Target, a pseudouridine synthase from an Oceanospirillaceae bacterium (possibly one domain of it): MATAQAAQLLRELGVLQREIQNVGLWSDLSPSEEAMMSSQPFCCDSMSFTSWLQWIFVPRMLYMIESESALPGKSAMHPMAVEALAEMQEQAKGVLDSVKRLDVLISA

Starting design, a 67-residue minibinder: PTPAEREEEARLRRFEREQGDEDARRWAGLIRMLLARQRRRGVPPAERREFLLAMLENYPIWKAIKE

The site combines target loops around Pro41 and Phe42 and from Ser69 to Ala76 with helical surface that includes Trp52, Phe57, Met77, Pro79, Met80 and Glu83. The binder's second helix lies across the Pro41 loop and reaches Glu83, while its third runs past Pro79 and Ser75 toward Phe57. All structures and effects on binding described here come from computation, with nothing measured. Each variant is compared with the parent sequence, the best design up to that point.

The first variant combines Glu57→Gly and Trp62→Phe in the binder's third helix, and computed binding stays about level. Glu57 rests against target Lys74 and Trp62 against target Pro41; their smaller replacements only graze the target, at Lys74 and Phe42 respectively. Binder Lys66 gains a hydrogen bond to the backbone of target Ser39, which may offset the lost packing. The parent sequence stays.

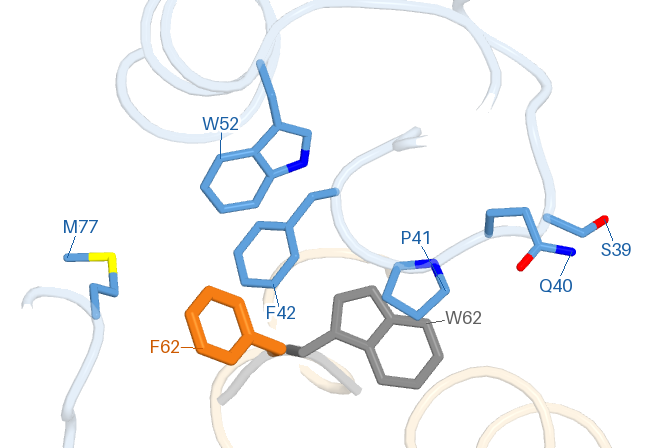
Trp62→Phe near target Pro41, Phe42 and Trp52, with the old side chain gray, the new one orange and target residues blue. Here and below, any dashes link polar atoms that lie close in one sampled model; the text counts only contacts that most of the models share.

With Arg26→Ala and Arg41→Phe, both in the second helix, the predicted effect is negative. In the parent, Arg26 lies along target Ser39, Gln40 and Pro41, and Arg41 forms a salt bridge with target Glu83. The variant has no reliable modelled pose, so neither substitution can be singled out.

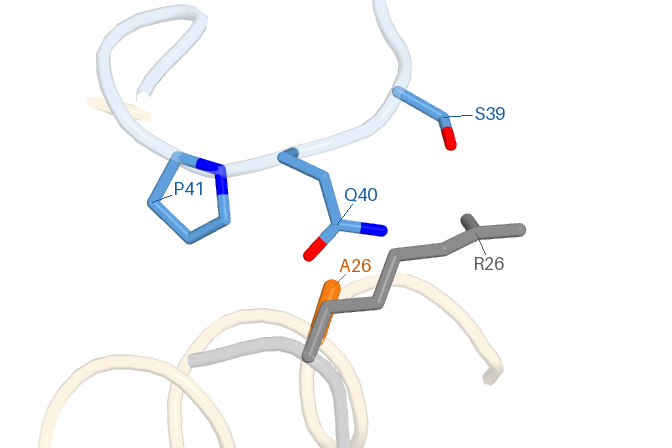
Arg26→Ala beside target Ser39, Gln40 and Pro41.

Pairing Leu30→Val with Arg41→Phe is predicted to diminish binding, and again the binder cannot be placed with confidence. Leu30 covers target Pro41, Phe42 and Cys44, a nonpolar patch that the shorter valine may struggle to reach. The phenylalanine shared with the previous variant could equally be responsible.

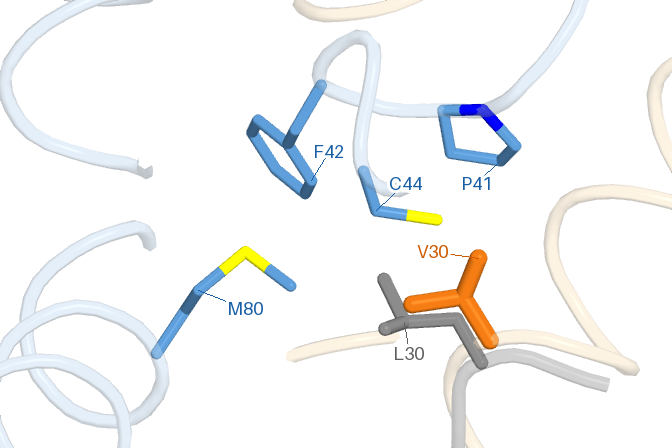
Leu30→Val facing target Pro41, Phe42, Cys44 and Met80.

Ile61→Leu and Ala64→Arg go into the third helix together, and computed binding goes up. Ile61 touches only target Ser75, whereas leucine adds Pro72 and Met77. Ala64 hardly reaches target Arg60, but arginine lies against target Met64 and Pro72 and hydrogen-bonds to the Ala70 backbone. Binder Asn58 and Ile65 also pick up target Met77 and Met61, respectively. Broader coverage of this largely nonpolar surface probably explains the joint gain, and both changes enter the parent sequence.

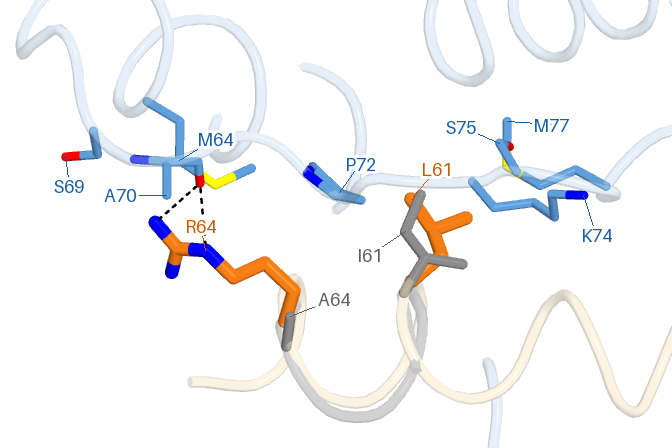
Ile61→Leu and Ala64→Arg among target Met64, Ala70, Pro72, Ser75 and Met77.

For Arg41→Asn with Ala54→Lys, the predicted effect is positive. Asparagine gives up the salt bridge to target Glu83 and makes no lasting contact, though binder Arg37 now hydrogen-bonds to that residue's backbone. In the third helix, Ala54 only skims target Ala76 and Pro79, while lysine packs against Pro79, presumably through its hydrocarbon stem. The two contributions cannot be separated, but the Arg41 salt bridge is evidently dispensable here. Both changes are carried forward.

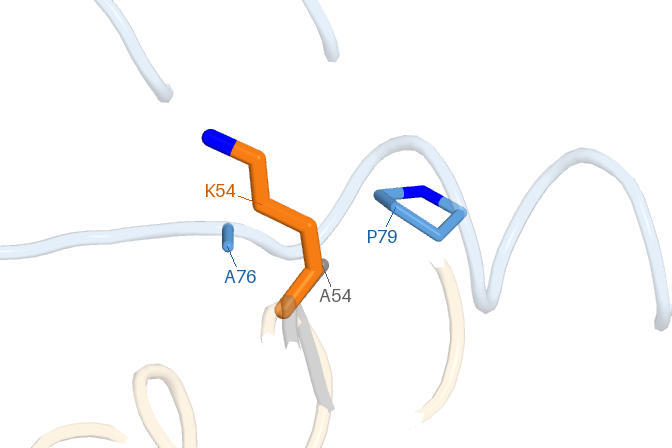
Ala54→Lys next to target Ala76 and Pro79.

Computed binding goes down with Leu61→Phe and Arg64→Ile. Phenylalanine keeps leucine's partners and adds target Phe57 and Ile106. Isoleucine retains target Pro72 but loses Met64 and the hydrogen bond to Ala70. Elsewhere, binder Asn58 lets go of target Met77, and binder Ile65 of target Phe57 and Met61. The ring may crowd its neighbours away, or the loss of arginine may be the greater cost.

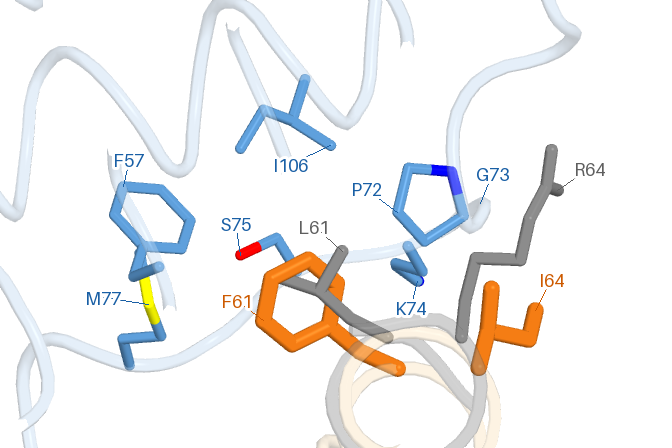
Leu61→Phe and Arg64→Ile with target Phe57, Pro72, Ser75, Met77 and Ile106.

On its own, Trp62→Asn is predicted to diminish binding sharply, leaving no dependable pose. Tryptophan offers target Pro41 a broad aromatic face, which a small polar amide cannot supply. Since phenylalanine was tolerated in an earlier paired change, the position seems to need nonpolar bulk more than tryptophan specifically.

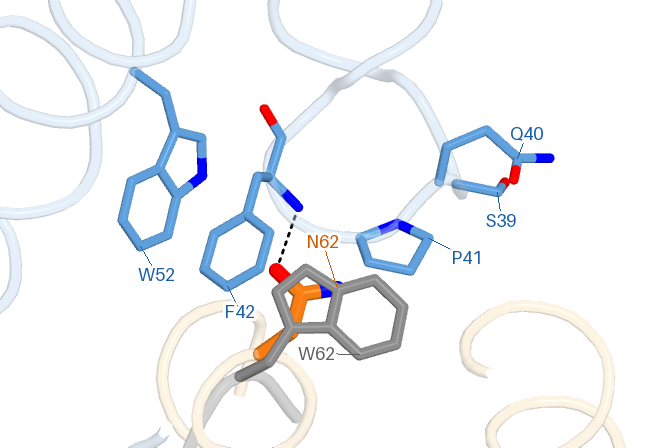
Trp62→Asn near target Pro41, Phe42 and Trp52.

Another single change, Pro60→Phe in the third helix, has a negative predicted effect. Proline sits against target Pro72, but the larger ring finds no consistent contact. A new hydrogen bond from binder Asn58 to the backbone of target Met77 does not make up for it. Proline's compact shape, or its influence on the helix, probably suits this spot.

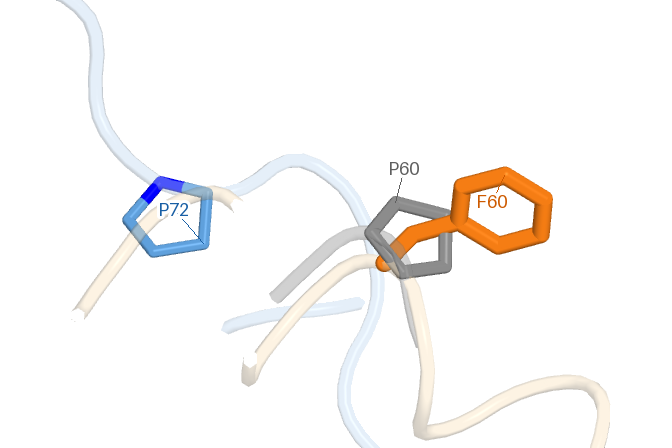
Pro60→Phe beside target Pro72.

When Arg26→Lys accompanies Phe51→Trp, computed binding goes down steeply. Lysine reproduces arginine's hydrogen bond to target Ser39 and its packing with Ser39 and Pro41. In the third helix, tryptophan keeps phenylalanine's contacts with target Pro79 and Glu83 and adds a hydrogen bond to the Pro79 backbone. Binder Leu30 and Met55 even gain target Cys44 and Pro79, respectively. The contacts do not explain the drop.

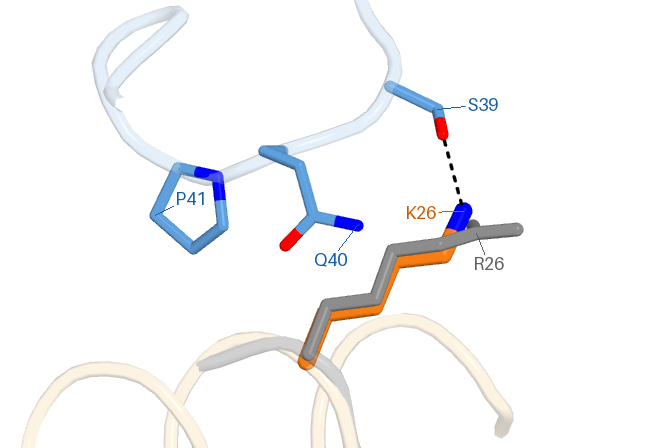
Arg26→Lys alongside target Ser39, Gln40 and Pro41.

Met55→Val with Leu61→Tyr, both in the third helix, has a strongly negative predicted effect. Methionine reaches target Met80, while valine only brushes it and Pro79. Tyrosine adds target Phe57 and Ile106 but leaves Pro72. Binder Leu34 gains target Met80, yet three interactions disappear: binder Arg26 with target Pro41, the salt bridge from binder Arg37 to target Glu83, and binder Asn58 with target Met77. Such scattered losses suggest that the whole binder sits differently.

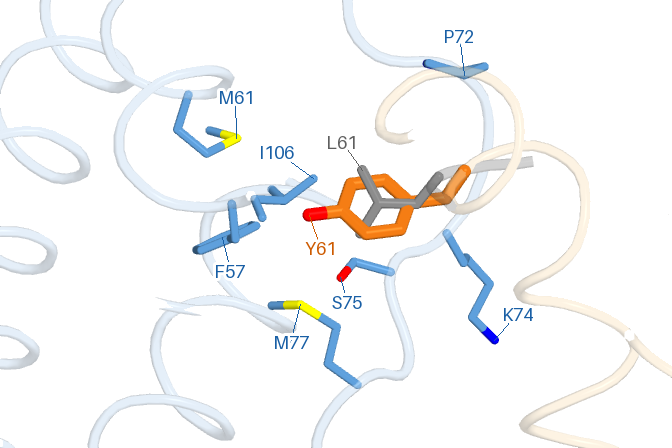
Leu61→Tyr among target Phe57, Pro72, Ser75, Met77 and Ile106.

Arg26→His and Gln38→Lys, in the second helix, leave computed binding essentially unchanged. Histidine loses the hydrogen bond to target Ser39 but packs along Ser39, Gln40 and Pro41. Lysine replaces glutamine's hydrogen bond and packing at target Glu83 with a salt bridge, while binder Arg37 loses its hydrogen bond to the Glu83 backbone. These look like even trades, and the parent sequence is kept.

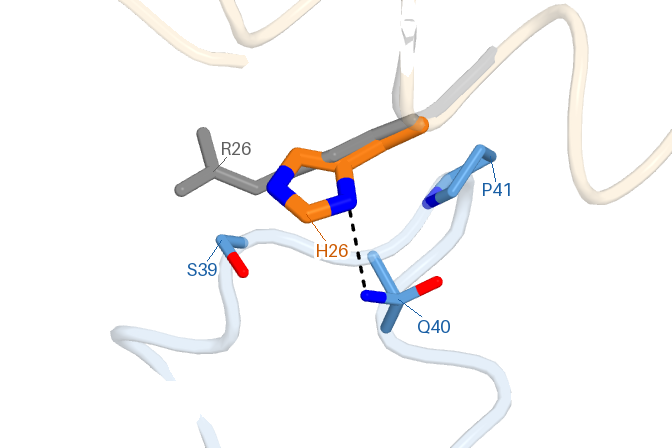
Arg26→His against target Ser39, Gln40 and Pro41.

Leu61→Tyr together with Lys66→Arg is predicted to diminish binding greatly, and no trustworthy pose emerges. In the parent, Lys66 at the end of the third helix scarcely meets target Ser39, whereas Leu61 fits against target Pro72, Ser75 and Met77. Both tyrosine variants fare badly, which casts suspicion on its bulky, hydroxyl-bearing ring without isolating it.

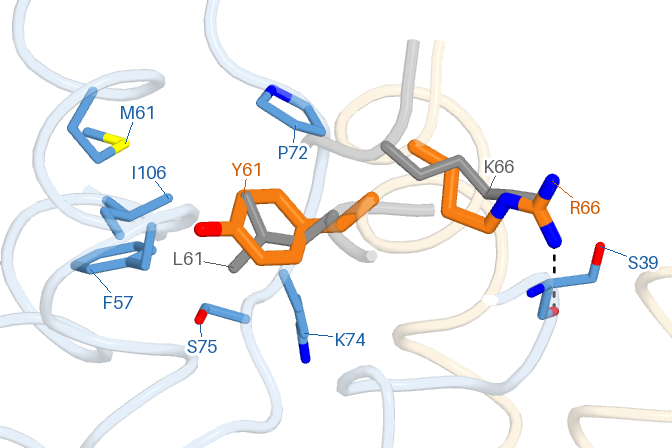
Leu61→Tyr and Lys66→Arg with target Ser39, Phe57, Pro72 and Ser75.

The predicted effect of Leu30→Val plus Leu61→Glu is heavily negative, with the binder's placement uncertain. Leu30 now covers target Pro41, Phe42 and Met80, and valine shortens that reach. Glutamate would put a charge where leucine meets target Pro72 and Met77, neither of which can neutralize it. Both nonpolar patches may suffer at once.

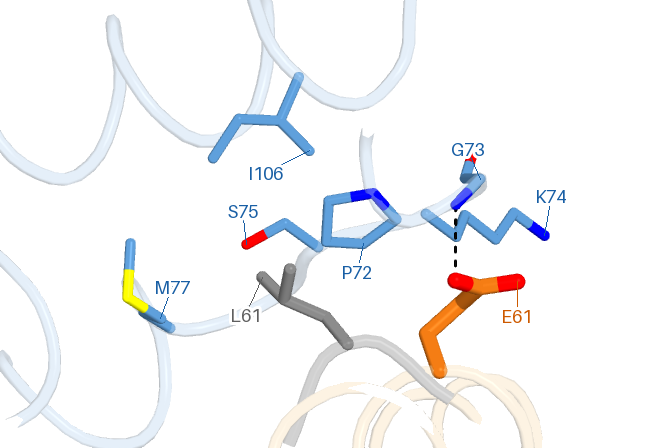
Leu61→Glu near target Pro72, Lys74, Ser75 and Met77.

With Phe51→Ser and Glu57→Gly, computed binding goes down a long way and the pose is unresolved. Serine removes the ring that lies on target Pro79 and Glu83, and glycine removes the side chain touching target Lys74. Gly57 was tolerated earlier, so losing Phe51 is the likelier cause, though the surrounding sequence differs.

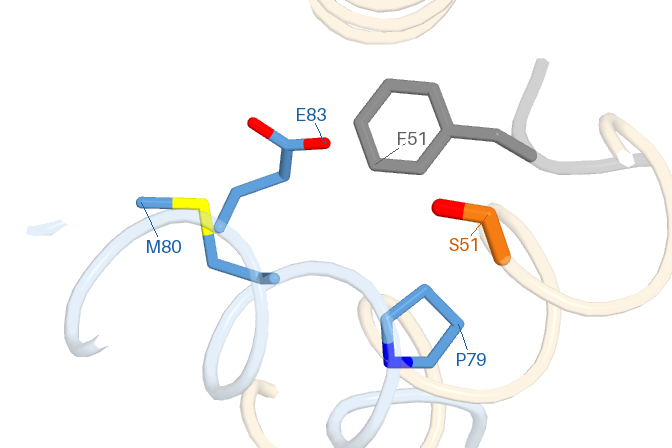
Phe51→Ser overlaid on the parent's pose, beside target Pro79, Met80 and Glu83.

Combining Lys54→Phe and Leu61→Ala is predicted to diminish binding severely, without a credible pose. A rigid ring replaces the flexible lysine at target Pro79, and alanine is probably too short to fill leucine's place among target Pro72, Ser75 and Met77. Either could account for the loss.

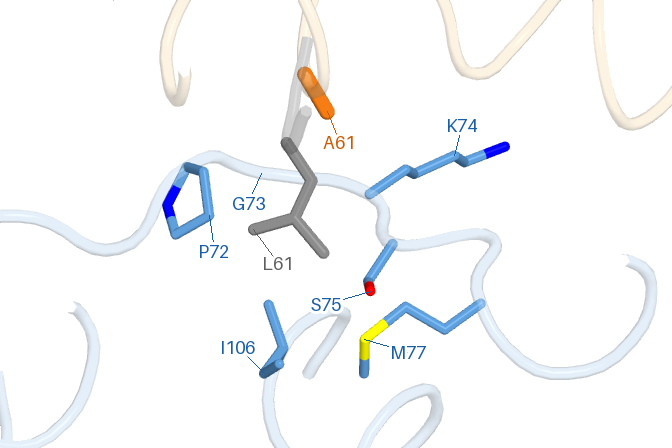
Leu61→Ala facing target Pro72, Ser75 and Met77.

Asn58→Leu, alone in the third helix, is predicted to boost binding. Asparagine packs with target Ala76 and Met77 and hydrogen-bonds to the Ala76 backbone; leucine keeps the packing and forgoes the bond. Binder Leu34 gains target Met80, and binder Trp62 gains target Phe42. A nonpolar side chain apparently suits this spot better than the amide, and this variant becomes the parent sequence.

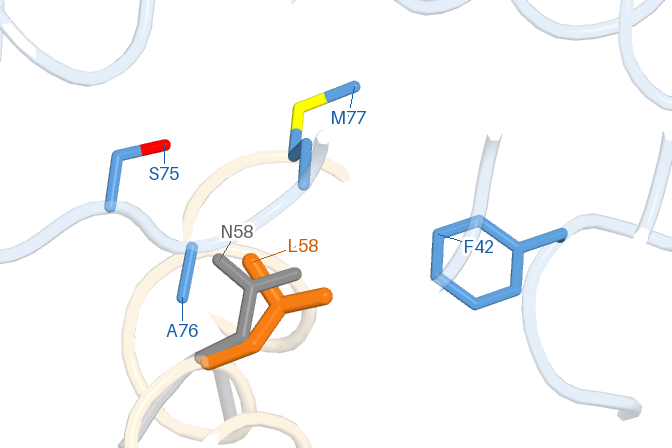
Asn58→Leu among target Phe42, Ser75, Ala76 and Met77.

For Glu57→Met with Leu58→Glu, the predicted effect is large and negative. Methionine touches target Lys74 as glutamate did, though without the complementary charge. Glu58 keeps leucine's packing and hydrogen-bonds to target Ser75 and the Ala76 backbone, but it also sits close to target Asp103. Binder Leu61 exchanges target Met77 for Ile106, and binder Leu34 loses target Met80. Repulsion and the cost of burying a carboxylate plausibly outweigh the new bonds, although Met57 may contribute.

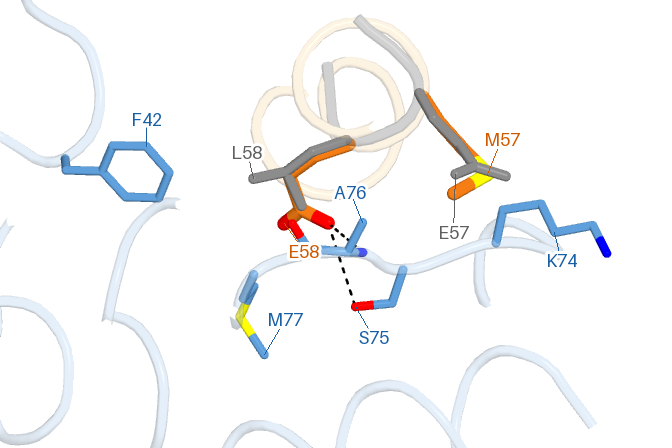
Leu58→Glu and Glu57→Met with target Lys74, Ser75, Ala76 and Met77.

The best design overall carries Arg41→Asn, Ala54→Lys, Asn58→Leu, Ile61→Leu and Ala64→Arg. Its interface is modelled with confidence, and its predicted binding is far better than that of the start.

Final design: PTPAEREEEARLRRFEREQGDEDARRWAGLIRMLLARQRRNGVPPAERREFLLKMLELYPLWKRIKE

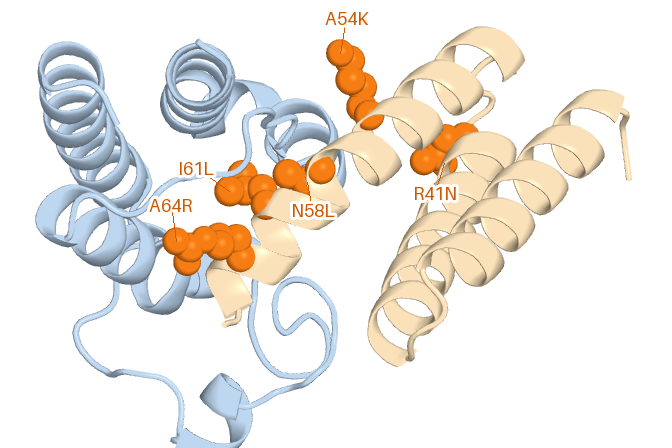
The final complex, with the target pale blue, the binder pale orange and side chains that differ from the start as orange spheres.

The predictions favor a binder that covers this target's prolines and methionines with well-fitted nonpolar side chains. Binder positions 58 and 61 do best as leucines against target Met77 and its neighbouring loop, with a compact Pro60 at target Pro72. Position 62 wants an aromatic ring near target Pro41 and Phe42, a patch that binder Trp27 and Leu30 also cover. Binder Phe51 and Lys54 rest on target Pro79, Leu34 and Met55 on target Met80, and Ile65 on target Trp52, Phe57 and Met61. Around this core, the favored design uses a long Arg64 to reach the backbone of target Ala70, and hydrogen-bond donors at 37 and 38 for target Glu83.

The predictions disfavor asparagine at 62 and phenylalanine at 60. On the weaker evidence of paired changes, they also argue against acids at 58 or 61, aromatic rings or alanine at 61, phenylalanine at 41, and shorter side chains at 30, 51 or 55. Extra hydrogen bonds or contacts alone do not ensure better computed binding, particularly when packing elsewhere is lost.